Tuning a minibinder against the sulfur carrier protein ThiS

The target is the bacterial sulfur carrier protein ThiS: MKLRINGQFMDLDEKAITTVEDLLHSLDLGVKTVVVERNQEILLKEQHAATPVKDGDTIEIVHFVGGG

The starting binder is a 92-residue miniprotein: DNIIHYLIGDFSVIKKGNRYNFSIYAYEDGKNYKLQVDVFDERKGELYPYPFEFSQSKVKSLNDAKKFIQSPRFLFALKLEFGLDYFKIKLQ

Predicted complex (target, then binder):
């Protein structure tokens, strides 16, 4: 399975990563407050676990970093 | 600290009797711009900077940055990060 994530192609194991929530955990973002946009559609946090990732999806992940 | 930050938008909210002032800055990073939100807590008198992580490839000018901070992606990120209900960014 190949996704475009934040402008870069990533090849992912379909058995290990099936949902947006799985993807976020694999990127070490599972506990962070993030905004996910899948194919130009913003997802609510409640949708992450139920939203599948599919071959060819475009994913944008954006977030704030704590103050310095 | 020697990077020029351009104020491109601001707004304020009141939460539990305290005013929080949000100042949205753009600053140059190579050919692109980065974004930072400074939050001033009036009760504490303290300023907290929050850099924003995003794909910068389409933000190549201050005008692009002003359009980006009006985008649903950025507005929703503000709402989630800071627990905001209603706000309207005043562009600079």
């Amino acid at each position: 399975m190949k996704l475009r994530i934040n402008g870069q192609f990533m090849d992912l194991d379909e058995k290990a990563i099936t949902t947006v929530e799985d993807l976020l955990h694999s990127l070490d973002l599972g506990v962070k407050t993030v905004v996910v946009e899948r194919n130009q559609e913003i997802l609510l946090k409640e949708q992450h676990a139920a939203t599948p990732v599919k071959d060819g999806d475009t994913i944008e992940i954006v977030h704030f970093v704590g103050g310095g | 600290d020697n990077i020029i930050h351009y104020l491109i938008g601001d707004f304020s909210v009141i939460k539990k009797g305290n005013r929080y002032n949000f100042s949205i800055y753009a600053y140059e990073d190579g050919k692109n711009y980065k974004l930072q939100v400074d939050v001033f807590d009036e009760r504490k008198g303290e300023l907290y900077p929050y850099p924003f992580e995003f794909s910068q490839s389409k933000v190549k000018s201050l005008n692009d940055a002003k359009k980006f901070i009006q985008s649903p992606r950025f507005l929703f990120a503000l709402k989630l990060e800071f627990g905001l209900d209603y706000f309207k960014i005043k562009l600079q």

Every structure and binding change described here is a computational prediction rather than an experimental observation.

The first trial is V37R+E53T. In the starting binder, our initial parent, V37 on strand 3 touches the target's F64, while E53 on strand 4 makes a backbone hydrogen bond with target H63 and rests against H63 and V65. The pair ranks worse, and the variant cannot be placed reliably on the target. A long, charged arginine may fit poorly beside F64, though the two mutations cannot be judged separately.

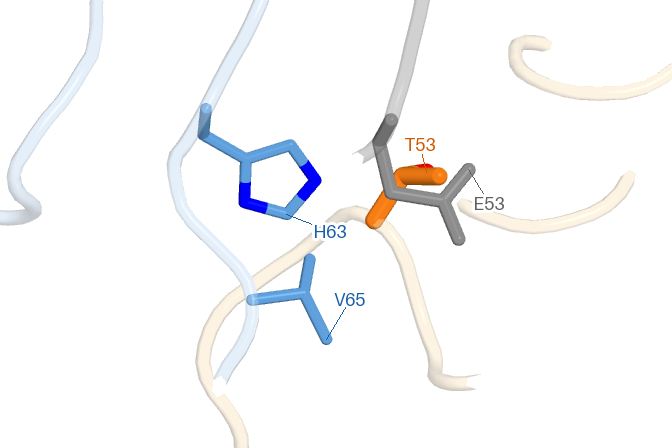
E53T near target H63 and V65, with the old side chain in gray, the new one in orange and target residues in blue. Only one of the repeated predictions is pictured each time, with dashes for its possible hydrogen bonds; the text counts only contacts that most of the models share.

Trial 2, E81M, changes a glutamate on the binder's helix 2 that also touches target F64. Predicted binding is reduced, and the binding geometry becomes uncertain. Methionine is usually a comfortable neighbor for an aromatic ring, so the contacts offer no clear explanation.

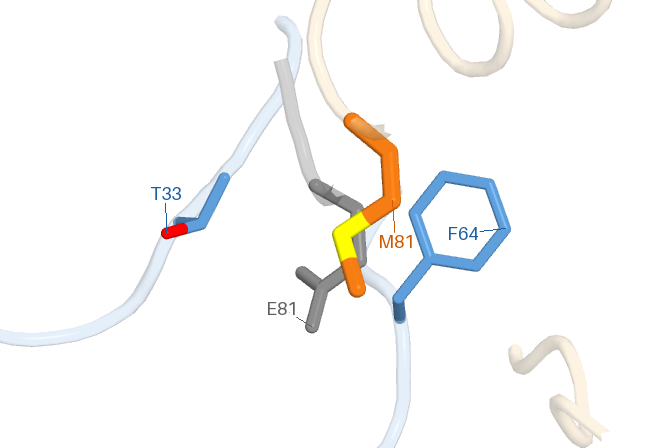
E81M with target residues T33 and F64.

In trial 3, A77M replaces an alanine one turn earlier on that helix, again in contact with the target's F64. The variant comes out behind in the prediction. Its contacts cannot be assigned with confidence, but a plausible reading is that the helix lies too close to the target to accommodate methionine.

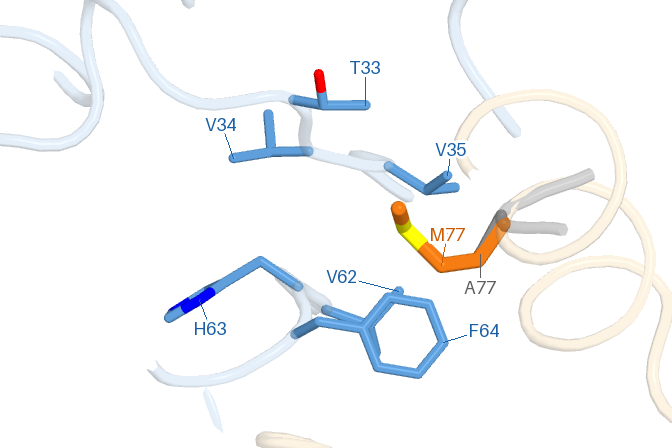
A77M among target residues T33 to V35 and V62 to F64.

Trial 4 is L78K, at the neighboring binder leucine, which leans on target F64 as well. It ranks worse than the parent and yields no dependable bound arrangement. Lysine probably brings a charge into a greasy spot where water cannot easily reach it.

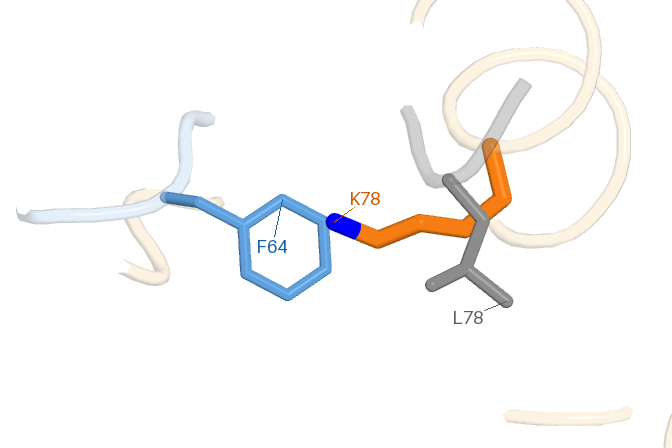
L78K beside target F64, with the variant laid onto the parent's pose.

Trial 5 combines V37A+A77K, changing two binder residues that touch the target's F64. Predicted binding is reduced, with no clear picture of the complex. Trimming the valine may leave a gap, and lysine may crowd position 77 as methionine seems to. Either could account for the result.

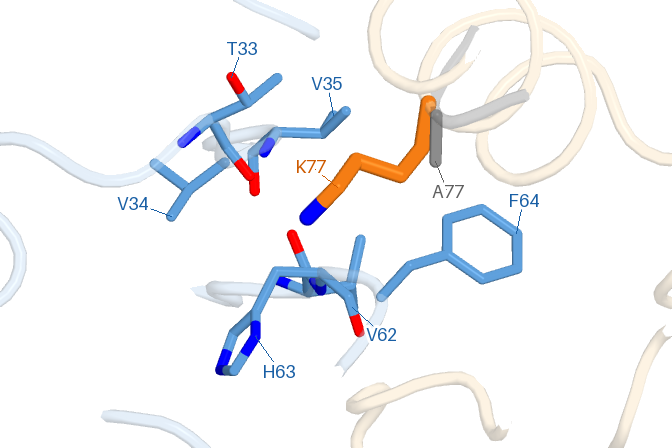
A77K overlaid on the parent's pose, near target residues including V35, V62 and F64.

With A77W, trial 6 puts the largest aromatic side chain in place of the alanine next to target F64. This ranks worse, and the binder's placement is unreliable. Methionine, lysine and tryptophan differ in chemistry but are all much bigger than alanine, which points to limited room, although lysine appears only alongside another mutation.

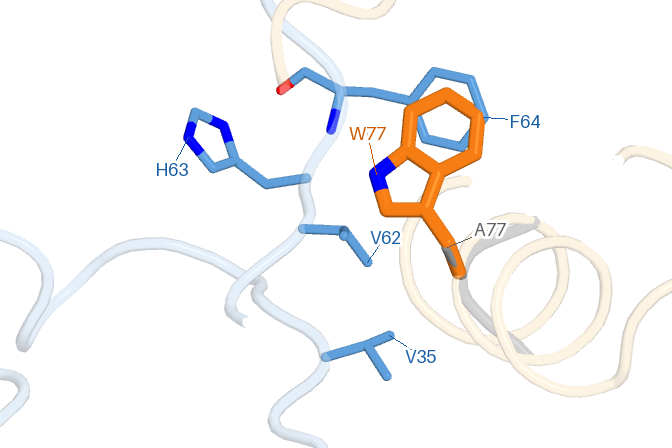
A77W superimposed on the parent's pose, with target V35, V62, H63 and F64.

Trial 7, L78E, gives a negative charge to the position where the binder's leucine meets target F64. The design comes out behind in the prediction, without a trustworthy bound structure, so the starting sequence is still the parent. Since both signs of charge fare poorly here, the position probably needs to be hydrophobic.

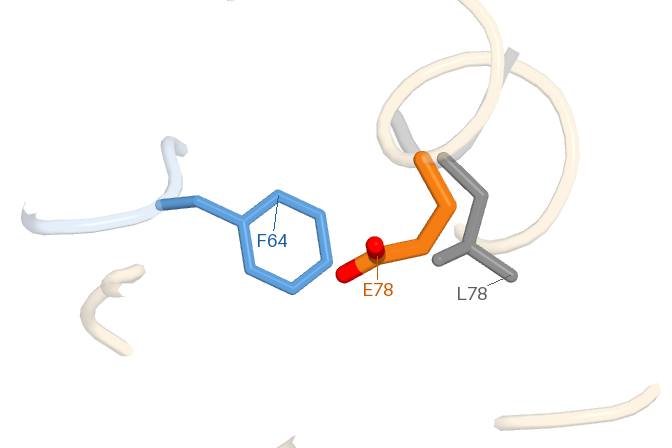
L78E and target F64, shown on the parent's pose.

Trial 8 is R73K, earlier in helix 2. The binder's arginine forms a salt bridge with target E37 and lies against E60 and V62. Predicted binding is greatly improved, and this variant becomes the parent. Lysine keeps the salt bridge and touches target E37 and V62. Its slimmer tip may fit this partly acidic, partly hydrophobic patch more easily than arginine's broad guanidinium group, but such similar contacts do not explain the size of the gain.

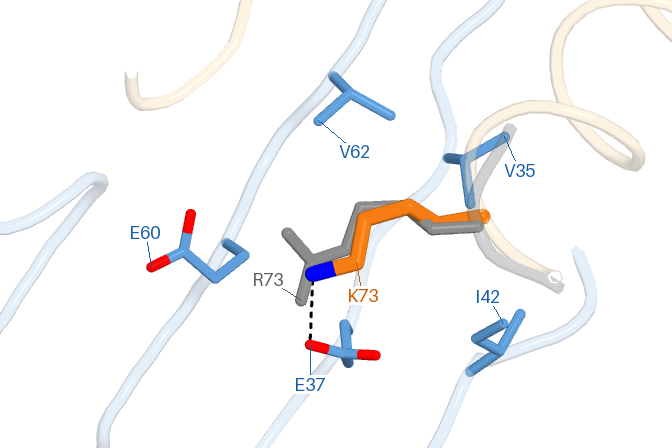
R73K with target V35, E37, I42, E60 and V62.

In trial 9, S55N alters a binder loop residue that touches the target's N6. It ranks better and is carried forward. Asparagine keeps that contact and also reaches target E60, forming a hydrogen bond, while binder A77 loses its contact with target F64. The longer polar side chain likely helps by spanning a gap that serine cannot.

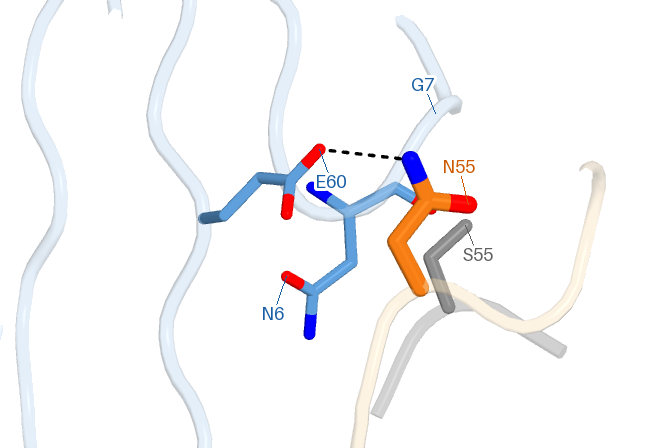
S55N beside target N6, G7 and E60.

Trial 10 pairs F52Y+L80H. On the binder, F52 of strand 4 lies across target V62, H63 and F64, and L80 of helix 2 touches target T33. The variant comes out far behind in the prediction and is dropped. No reliable complex emerges. Both mutations add polar atoms to nonpolar side chains, and burying those atoms without partners could be costly, but neither is tested alone.

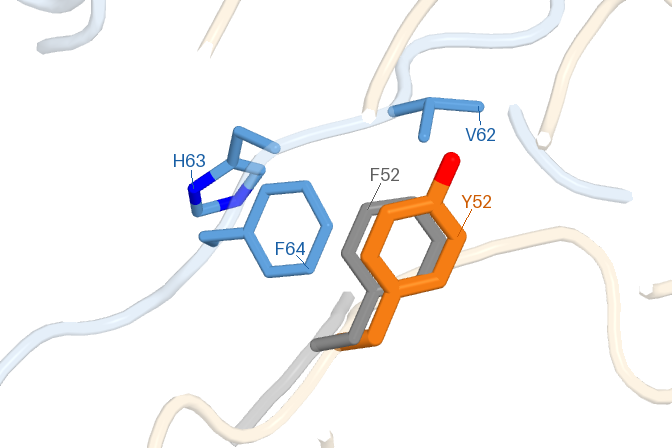
F52Y against target V62, H63 and F64.

Trial 11 is Y48F+F82M. In this parent, Y48 on strand 4 has no consistent contact with the target, and F82 on helix 2 touches target F64. Predicted binding is sharply reduced, so the parent stays. Neither new residue holds a contact with the target. Binder A77 picks up target V35, but binder P49 loses both its packing and its backbone hydrogen bond with target G68. The cost may come from loosening the target's tail, from removing the aromatic ring at 82, or from both.

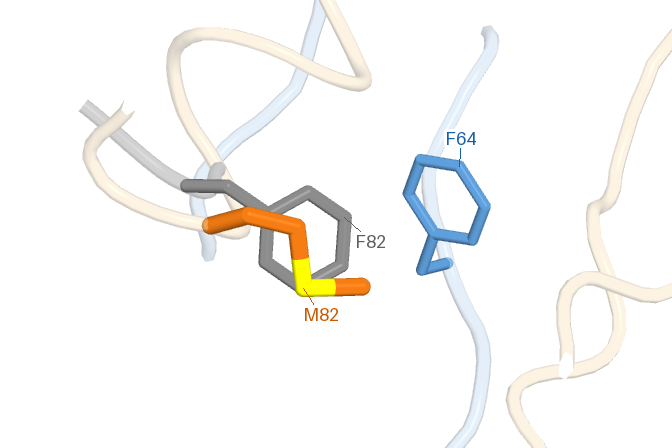
F82M and target F64.

Trial 12 brings K34A+E53V. The binder's K34, on strand 3, makes no lasting target contact, while E53 pairs its backbone with target H63 and touches H63 and V65. The combination ranks better, and both mutations join the parent. A34 remains out of contact, and V53 keeps the hydrogen bond and packing with H63 but no longer touches V65. Valine favors strand conformations and may steady the pairing, though a contribution from K34A cannot be excluded.

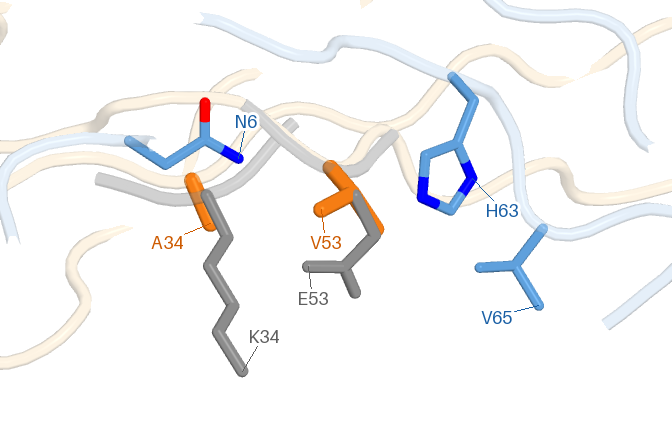
E53V and K34A, with target N6, H63 and V65.

In trial 13, Y50L+F76I replaces two of the binder's aromatic residues. Y50 on strand 4 covers target F64, G66 and G67, and F76 on helix 2 meets target V35, I42 and L44. Predicted binding is reduced, and neither mutation is kept. L50 reaches only F64, and I76 only V35 and I42.

The surroundings shift too. Binder K58 gains a salt bridge to target E60, and binder P72 and A77 meet target I42 and V35, respectively. Meanwhile binder V37 and F52 part from target F64 and V62, and binder P49 loses its backbone hydrogen bond to target G67. A looser hold on the glycine tail is again a possible cause.

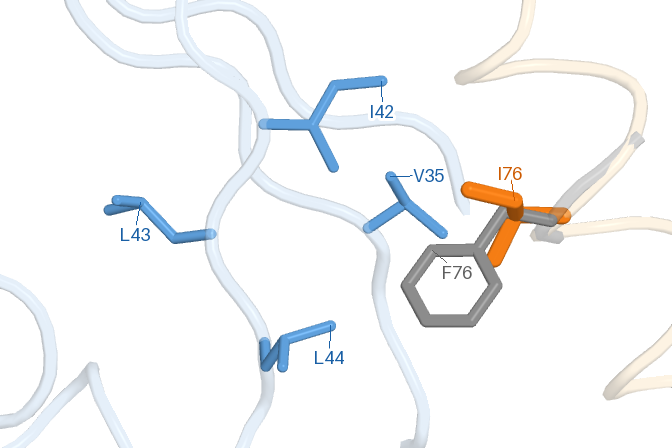
F76I near target V35, I42, L43 and L44.

Trial 14, F76L, changes only the binder phenylalanine that sits against target V35, I42 and L44. It comes out ahead in the prediction and becomes the parent. Leucine retains just the V35 contact, so additional packing is not the explanation. It may simply sit more comfortably in the helix, which generally suits leucine better than phenylalanine or beta-branched isoleucine. The comparison with isoleucine is tentative because that variant also carries Y50L.

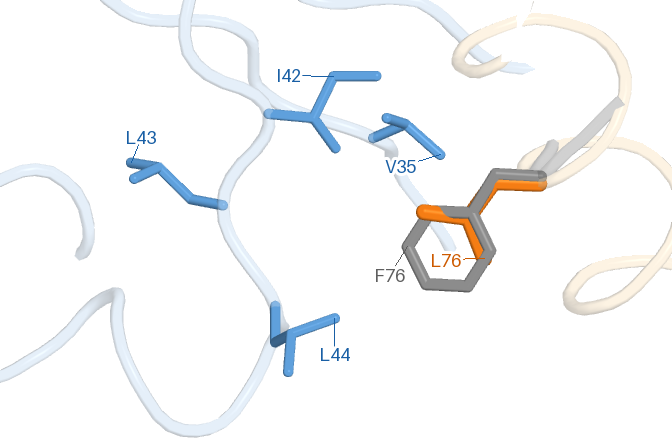
F76L near target V35, I42, L43 and L44.

Trial 15 is P51I+F52A, on the binder's strand 4. P51 touches target V65 and shares a backbone hydrogen bond with it, and F52 spans target V62, H63 and F64. Predicted binding is improved, and both mutations are retained. I51 preserves the hydrogen bond, while A52 touches only F64. Binder A77 now contacts target V35, V62 and F64, although binder F82 loses touch with F64.

Removing the ring at 52 may let helix 2 settle closer to the target, which would also fit the poor showing of the variant with tyrosine there. Replacing proline may separately give a more regular strand. This trial cannot tell those effects apart.

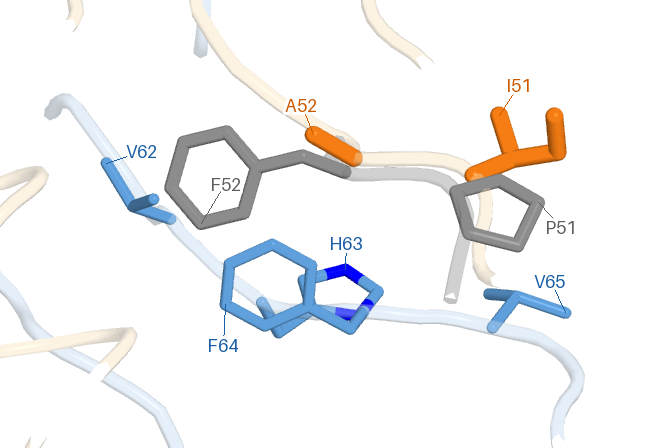
P51I and F52A along target V62, H63, F64 and V65.

Trial 16 tries Y48H+K73L. By now the parent's Y48 rests on target G67 and G68, and its K73 touches target E37, I42 and V62 while forming salt bridges with E37 and E60. Predicted binding is essentially unchanged, and the parent is kept. H48 has no persistent target contact. L73 gives up the salt bridges but lies against target V35, E37, I42, E60 and V62. Hydrophobic packing may make up for the lost charge pairing, or the two mutations may offset each other.

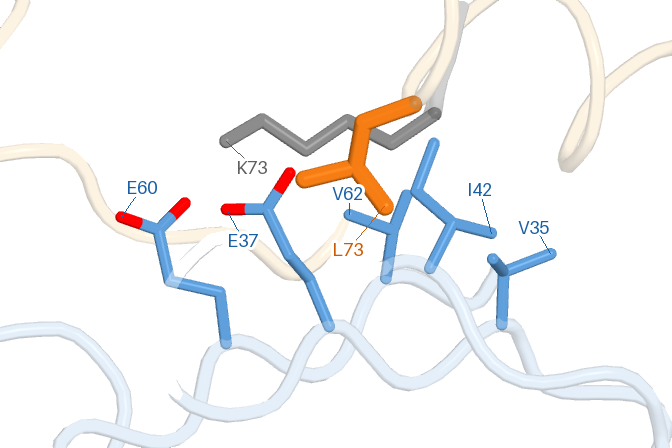
K73L among target V35, E37, I42, E60 and V62.

The best design overall is the one from trial 15, which carries K34A+P51I+F52A+E53V+S55N+R73K+F76L. It ranks far better than the start, and its interface is predicted with confidence.

Its sequence is: DNIIHYLIGDFSVIKKGNRYNFSIYAYEDGKNYALQVDVFDERKGELYPYIAVFNQSKVKSLNDAKKFIQSPKFLLALKLEFGLDYFKIKLQ

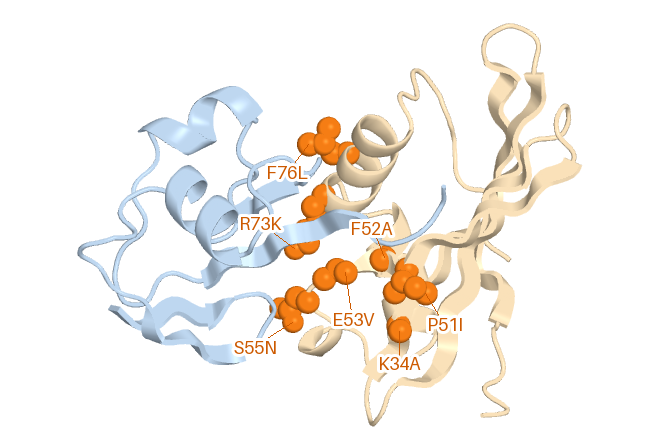
The whole final complex, with the target in pale blue, the binder in pale orange and side chains that differ from the start as orange spheres.

For this target, the predictions favor a binder that pairs a strand with the target's C-terminal stretch and surrounds its F64. Binder positions 49, 51 and 53 make backbone hydrogen bonds to target G67, V65 and H63, and strand-friendly isoleucine and valine appear to suit the latter two. Binder V37, Y50, A52, F74, A77, L78 and E81 enclose F64, while the binder's tyrosines at 48 and 50 cover the target's glycine tail.

Fit seems to matter more than bulk. On the binder, the predictions favor alanine at 77, alanine at 52 together with isoleucine at 51, and leucine at 76 against target V35. Facing the target's acidic E37 and E60, they prefer lysine to arginine at 73, where leucine may also be tolerated, and a hydrogen-bonding asparagine at 55. They argue against large side chains at 77, either charge at 78 and methionine at 81, and, less certainly, against mutations that pull the binder away from the target's tail.